Designing a nanobody against a thioredoxin family protein

A tryptophan, set in a loop just beyond a short strand, is the most distinctive residue of this site on a thioredoxin family protein from Actinotalea fermentans. The strand runs from valine and leucine side chains to an aspartate and a histidine, and helical segments lie nearby.

Target sequence: MGSDGRVVLYVRAGCHLCATGREVVAGVTEELGVPFNEVDIDVSPSTRSLFGELVPAVTVDGVLVDHWRIDPMRLRRALAGSA

Starting nanobody sequence: QVQLVETGGGLVQPGGSLRLSCTASGFTIENSLLTWYRQAPGKQRELVAVIGRGGGRKNYTDSVRGRFTISRDNTKNMVYLQMNSLKPEDTAVYYCNVVENGSWGQGTQVTVSS

Folding the sequences together gives this model.
Amino acid sequence: MGSDGRVVLYVRAGCHLCATGREVVAGVTEELGVPFNEVDIDVSPSTRSLFGELVPAVTVDGVLVDHWRIDPMRLRRALAGSA
Amino acid sequence: QVQLVETGGGLVQPGGSLRLSCTASGFTIENSLLTWYRQAPGKQRELVAVIGRGGGRKNYTDSVRGRFTISRDNTKNMVYLQMNSLKPEDTAVYYCNVVENGSWGQGTQVTVSS
């Protein structure tokens, strides 16, 4: 991932909140003109282990910003801000 | 005012152990998701361990699973990271963090070298 992939959304199959989380992250990142990457946590043991109880989870530059019911203002702040 | 203070770092030989502590003030940690991160010089900060609210489930990145244990003491308002079987690649500044308010402490240095 290059610098354009600062935002990562972690999801898994069967996750009730993940579709809503994806909509929030996609909306905020589109508004701000930045890309995001989506990662299925079950493709590697480390992401499964770390994020298994937290999906959907969003990180910016590797720092967890929000999880479950992702607040668009919190994500917007993390991206607009002081990085 | 929310403050986090990390202590317990130091210089240790490979295979050694350290216990890191994080003291929280200005809020009660019982209902907070607590995390430990680490950052080596010139690298991005990486999430190492997570413990759920109220003494909930513990999760770890693969490189430390089986060697590190996160725990919390809600009565003392503290979170801990027990680090066993330390390796040179564990060398970093370690930070605790509270996800809900994004607070950071100053960190505590862990150096593993022979």

All structures and binding effects here are computed, and none has been measured. Residues are numbered sequentially along each chain, not by an antibody scheme. Each variant is made from the template, the best design so far, and compared with it. The first template is the starting nanobody, which has no reliable modelled position on the target.

1. What happens with isoleucine in place of the binder's Leu33 in CDR1 and leucine in place of Asn59 in CDR2? The calculation disfavors the pair, and the template stays. One change moves a side-chain branch closer to the backbone and the other removes a polar amide. Neither design docks reliably, so contacts cannot explain the result.

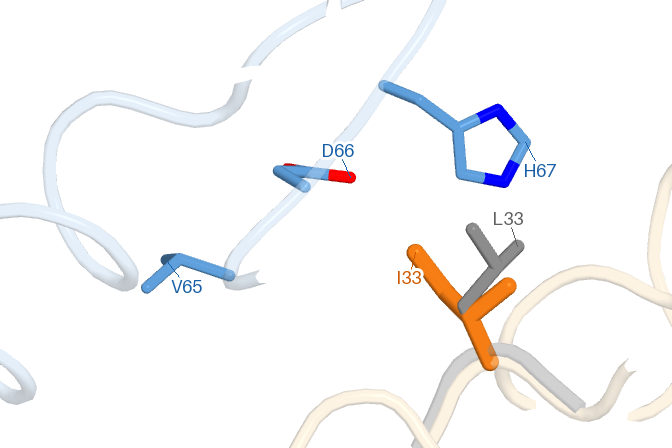
Isoleucine in place of Leu33, superposed near target Val65, Asp66 and His67, with the old side chain gray, the new one orange and the target blue. Only one of the repeated predictions is pictured each time, with dashes for its possible hydrogen bonds; the text goes by what most predictions agree on, which may be fewer bonds.

2. How does the binder fare with glutamine in place of Val50 and threonine in place of Arg57, both in CDR2? This variant is disfavored and dropped. It makes a hydrophobic position polar and removes a positive charge, but without a settled complex neither change can be blamed.

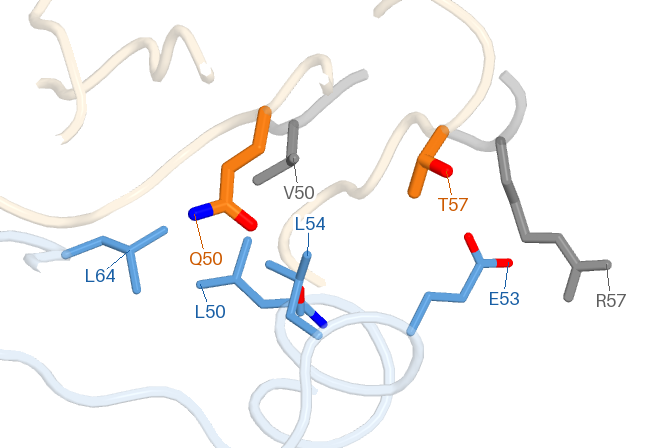
Glutamine in place of Val50 and threonine in place of Arg57, with target Leu50, Glu53, Leu54 and Leu64.

3. What does aspartate in place of Asn31 in CDR1 do? The calculation is indifferent, so the template stands. The side chain gains a negative charge with little change in shape, and the binder's placement remains uncertain.

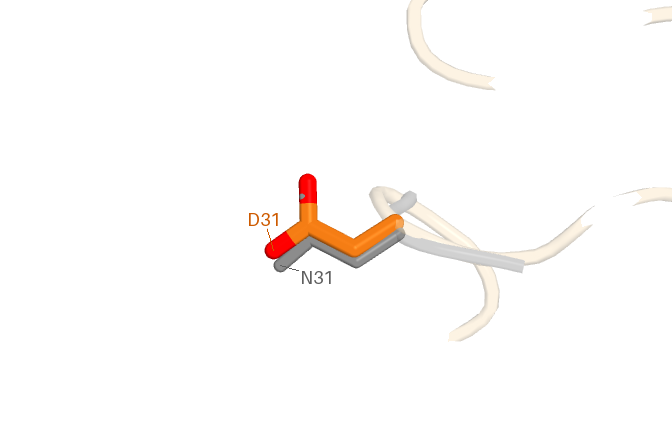
Aspartate in place of Asn31, superposed, with no target residue near enough to draw.

4. What follows from alanine in place of Gly52 in CDR2 and asparagine in place of Gly102 in CDR3? The pair is strongly favored by the calculation and becomes the template. A well-defined complex now appears, in which Ala52 rests against the target's Trp68 and Asn102 grazes its Arg77, Ala78 and Gly81. A methyl group suits an aromatic ring, and replacing glycines may stiffen both loops, but the two contributions cannot be separated.

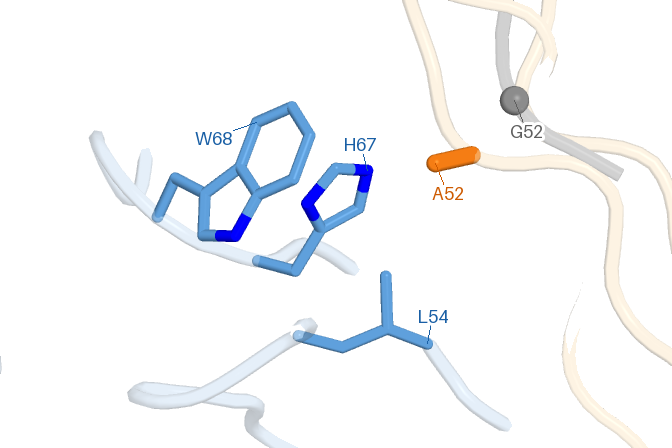
Alanine in place of Gly52, superposed near target Leu54, His67 and Trp68.

5. What is the effect of arginine in place of Leu33 with leucine in place of Val99 in CDR3? The calculation strongly disfavors them, and neither is kept. Leu33 lies against the target's Leu64 and His67. Arg33 forms a salt bridge to Asp66 and a hydrogen bond to His67, but approaches the like-charged Arg74. Leu99 keeps valine's contacts with target Val65 and Arg74 and adds Leu64. Meanwhile binder Leu47 and Val50 both leave Leu64, and Val50 also leaves target Leu54. Lost hydrophobic packing and charge repulsion may outweigh the new bonds.

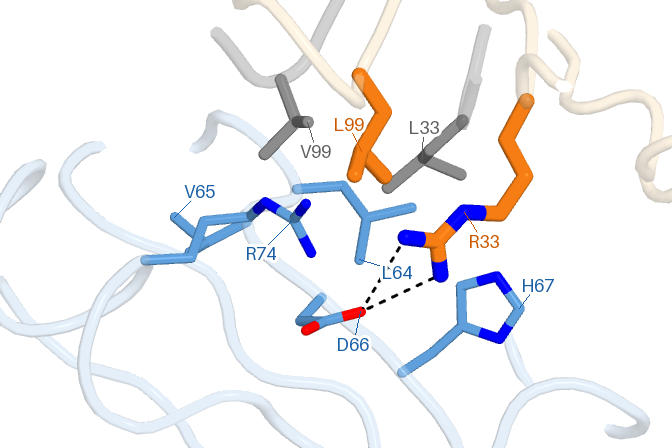
Arginine in place of Leu33 and leucine in place of Val99, with target Leu64, Val65, Asp66, His67 and Arg74.

6. How does proline in place of Glu100 in CDR3 compare? It is disfavored, leaving the template as it is. Glutamate forms a salt bridge with the target's Arg74, whereas proline only brushes Arg77. Binder Thr61 also loses contact with target Leu50. The missing charge partner is a likely cost, though proline's constraint on the backbone may contribute.

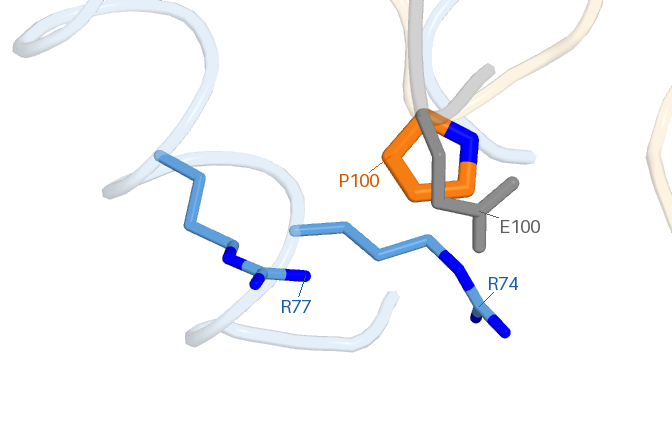
Proline in place of Glu100, with target Arg74 and Arg77.

7. What about asparagine in place of Arg53 in CDR2 with tyrosine in place of Glu100? The calculation disfavors this pair by a wide margin, and it is dropped. In the template, Arg53 makes a salt bridge with the target's Asp66, bonds through its backbone to His67, and lies against Arg74 despite their shared charge. The neutral replacements can form neither that salt bridge nor Glu100's, which may be why the variant finds no dependable placement.

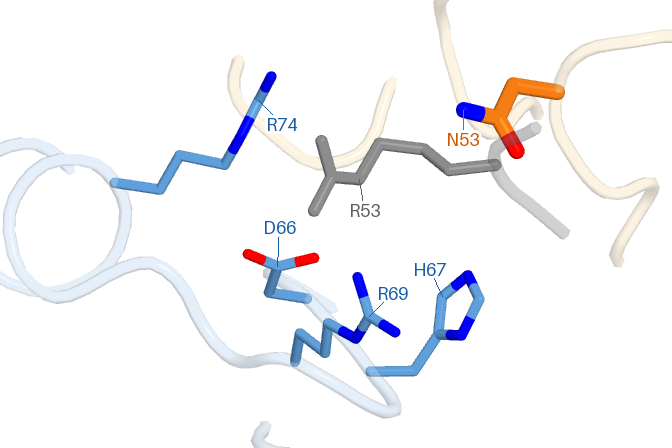
Asparagine in place of Arg53, superposed near target Asp66, His67, Arg69 and Arg74.

8. What does tyrosine in place of Leu33 do by itself? It is strongly disfavored and is not carried forward. Leucine fits against the target's Leu64 and His67, but with tyrosine the complex is no longer well defined. Space beside this strand is probably too limited for a rigid ring.

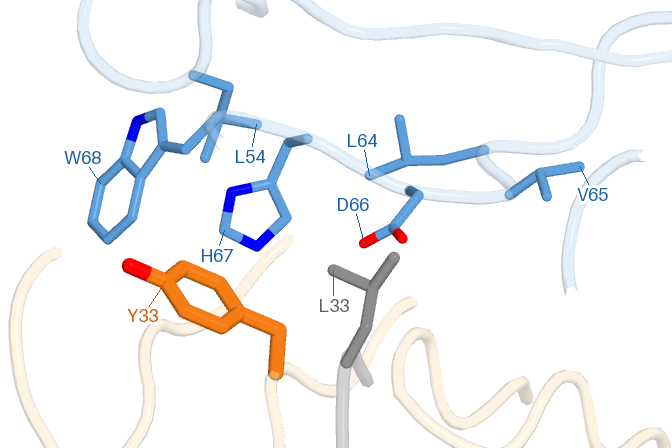
Tyrosine in place of Leu33, with target Leu54 and the stretch from Leu64 to Trp68.

9. How does the design respond to lysine in place of Thr35 in CDR1 and isoleucine in place of Val50? The pair is heavily disfavored, so the template stays. Thr35 just reaches the target's Leu64, while Val50 nestles against Leu54 and Leu64. The variant has no reliable docking position. A charge beside these leucines or extra bulk among them could each be responsible.

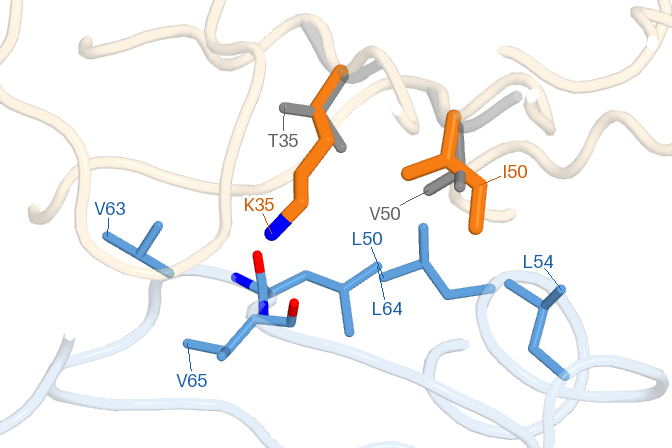
Lysine in place of Thr35 and isoleucine in place of Val50, superposed near target Leu50, Leu54, Val63, Leu64 and Val65.

10. What comes of aspartate in place of Asn31 with methionine in place of Leu34, both in CDR1? The calculation strongly disfavors the combination, and it is discarded. The complex becomes uncertain although neither original residue holds a steady contact, so the interface offers no direct explanation. Asp31 was neutral earlier, but in a template that did not dock reliably, so Met34 cannot be singled out.

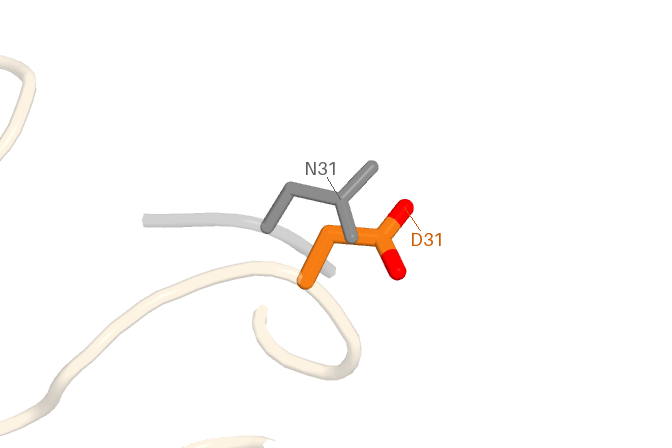
Aspartate in place of Asn31, with no target residue near enough to draw.

11. What does serine in place of Asn97 in CDR3 bring? It is strongly disfavored, and Asn97 stays. Asparagine only skims the target's Val63, and serine makes no lasting contact. Elsewhere, binder Asp62 gains a contact with target Ser46, but Leu47 leaves Leu64, and Arg53 loses its backbone bond to His67 and its packing against Arg74. Asn97 may help position the residues that do meet the target.

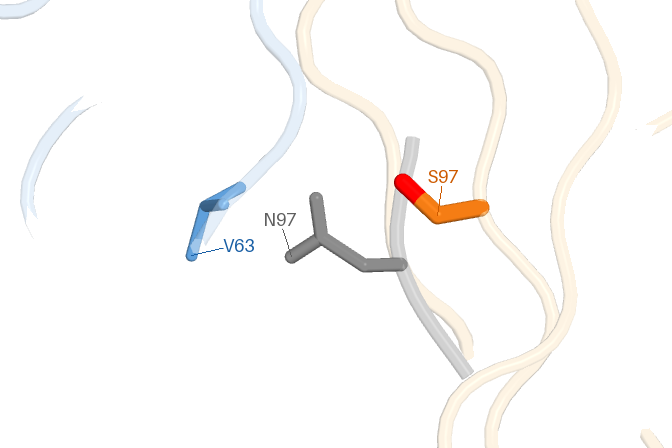
Serine in place of Asn97, with target Val63.

12. What happens with serine in place of Arg57 in CDR2? The calculation favors it, and it joins the template. Arginine lies along the target's Glu53 and forms a salt bridge with it, while serine hardly reaches it. Binder Asp62 gains contact with target Ser46, and Asn59 loses a hydrogen bond to the backbone of target Leu50. These contacts do not readily explain the gain. Perhaps the salt bridge repays too little of the cost of immobilizing a long side chain.

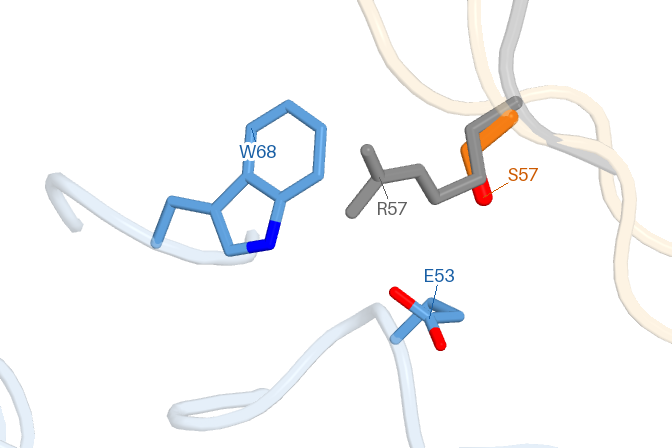
Serine in place of Arg57, with target Glu53 and Trp68.

13. And what of serine in place of Arg53? This change is strongly disfavored by the calculation, so arginine stays. Arg53 pairs with the target's Asp66, bonds to His67 through its backbone, and lies against His67 and Arg74. Serine keeps no steady contact. Together with the asparagine variant, this suggests that the position needs reach and positive charge, even with Arg74 nearby.

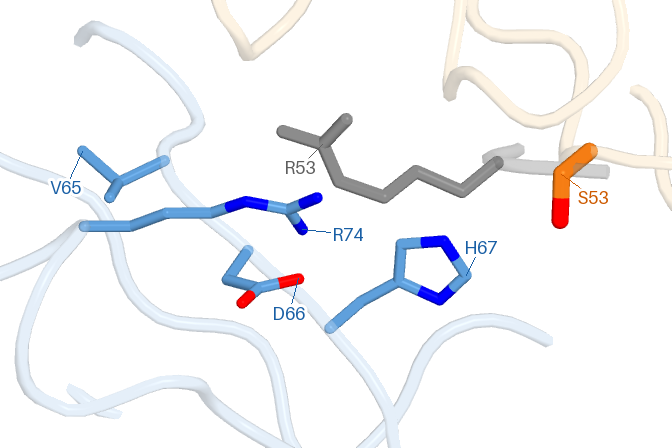
Serine in place of Arg53, with target Val65, Asp66, His67 and Arg74.

14. How does serine in place of Leu33 fare? It is favored and enters the template. Leucine's packing against the target's Leu64 and His67 gives way to a hydrogen bond with His67. Binder Arg53 now bonds to the backbone of His67 instead of through its own, and gives up its packing against Arg74. Ser57 settles against target Glu53, Asn59 bonds to that residue's backbone, and Leu47 leaves Leu64. A small hydroxyl plausibly satisfies the histidine without the crowding that tyrosine or arginine may cause.

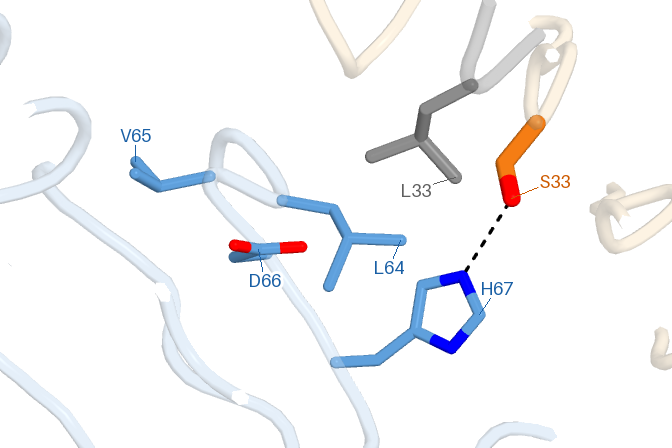
Serine in place of Leu33, with target Leu64, Val65, Asp66 and His67.

15. What is the effect of histidine in place of Lys58 in CDR2? The calculation shows no clear preference, and lysine is retained. Either residue only grazes the target's Glu53, so this position seems peripheral.

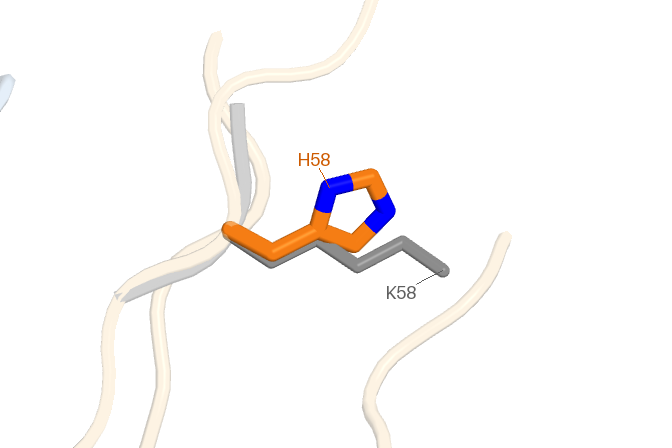
Histidine in place of Lys58, with no target residue near enough to draw.

16. What follows from asparagine in place of Ser33 and tyrosine in place of Thr35? The pair is strongly disfavored, and the template stands. Ser33 bonds to the target's His67 and Thr35 lightly touches Leu64, but the variant cannot be placed with confidence. Both replacements are larger, so crowding against the strand is plausible, though either could be the cause.

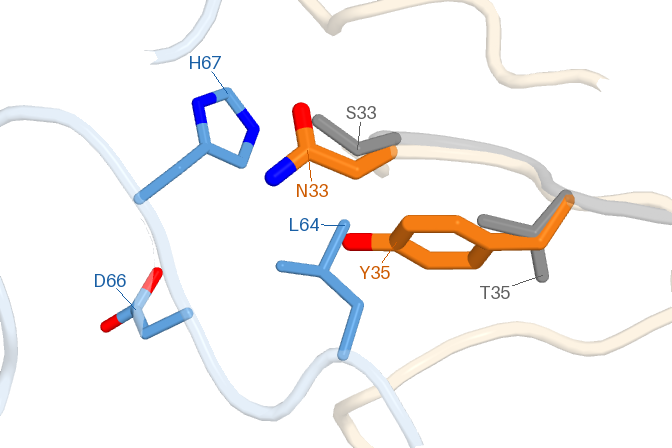
Asparagine in place of Ser33 and tyrosine in place of Thr35, superposed near target Leu64, Asp66 and His67.

17. What does glycine in place of Val99 do? The calculation disfavors it, and valine is kept. In this template Val99 presses against the target's Leu64, whereas glycine only brushes Val63, Leu64, Val65 and Arg74. Binder Val98 gains a backbone bond to Arg74, and Asn101 reaches Val63 and bonds to the backbone of Ala78. However, Glu100 loses its backbone bond to Arg74, and Arg53 moves off His67 and away from Arg74. The new contacts apparently fail to offset the lost packing and a looser loop.

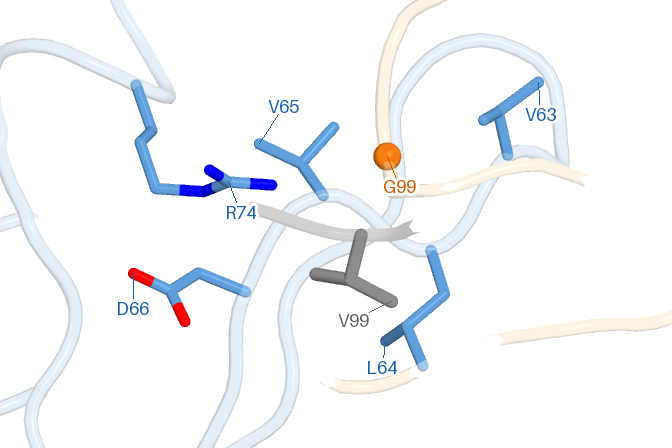
Glycine in place of Val99, with target Val63, Leu64, Val65, Asp66 and Arg74.

The best design is the variant from question 14, carrying Ser33, Ala52, Ser57 and Asn102. The calculation strongly favors it over the start and predicts its interface with confidence.

Final nanobody sequence: QVQLVETGGGLVQPGGSLRLSCTASGFTIENSSLTWYRQAPGKQRELVAVIARGGGSKNYTDSVRGRFTISRDNTKNMVYLQMNSLKPEDTAVYYCNVVENNSWGQGTQVTVSS

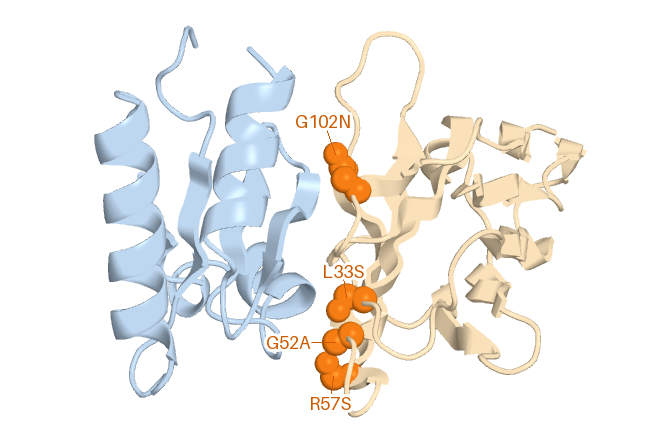
The final complex, with the target pale blue, the binder pale orange and the side chains that differ from the start as orange spheres.

The predictions favor a binder that covers the target's hydrophobic patch with closely fitting side chains. Binder Val50 and Val99 meet Leu64, Val50 also meets Leu54, and Ala52 lies against Trp68. The framework takes part too: Tyr37 and Trp104 cover target Val63, and Leu47 covers target Leu50 and Phe51.

Around this patch, the predictions favor well-placed polar groups. The target's Asp66 calls for a long, positive side chain at binder position 53, and its His67 for a small hydrogen-bonding one at 33. Glu100 is the preferred neighbor of target Arg74, through packing and a backbone bond in the final model. Beside target Glu53, serine at 57 is preferred to arginine, with Asn59 bonding to the backbone. Binder Tyr60 and Arg65 add hydrogen bonds to target Ser49.

The calculation argues against bulk at binder position 33, shortening Arg53 or Asn97, glycine at 99 and proline at 100. Larger residues at 35 also look risky, although they appear only in paired changes. An extra salt bridge is no guarantee of better predicted binding here, especially when packing against the target's leucines is lost with it.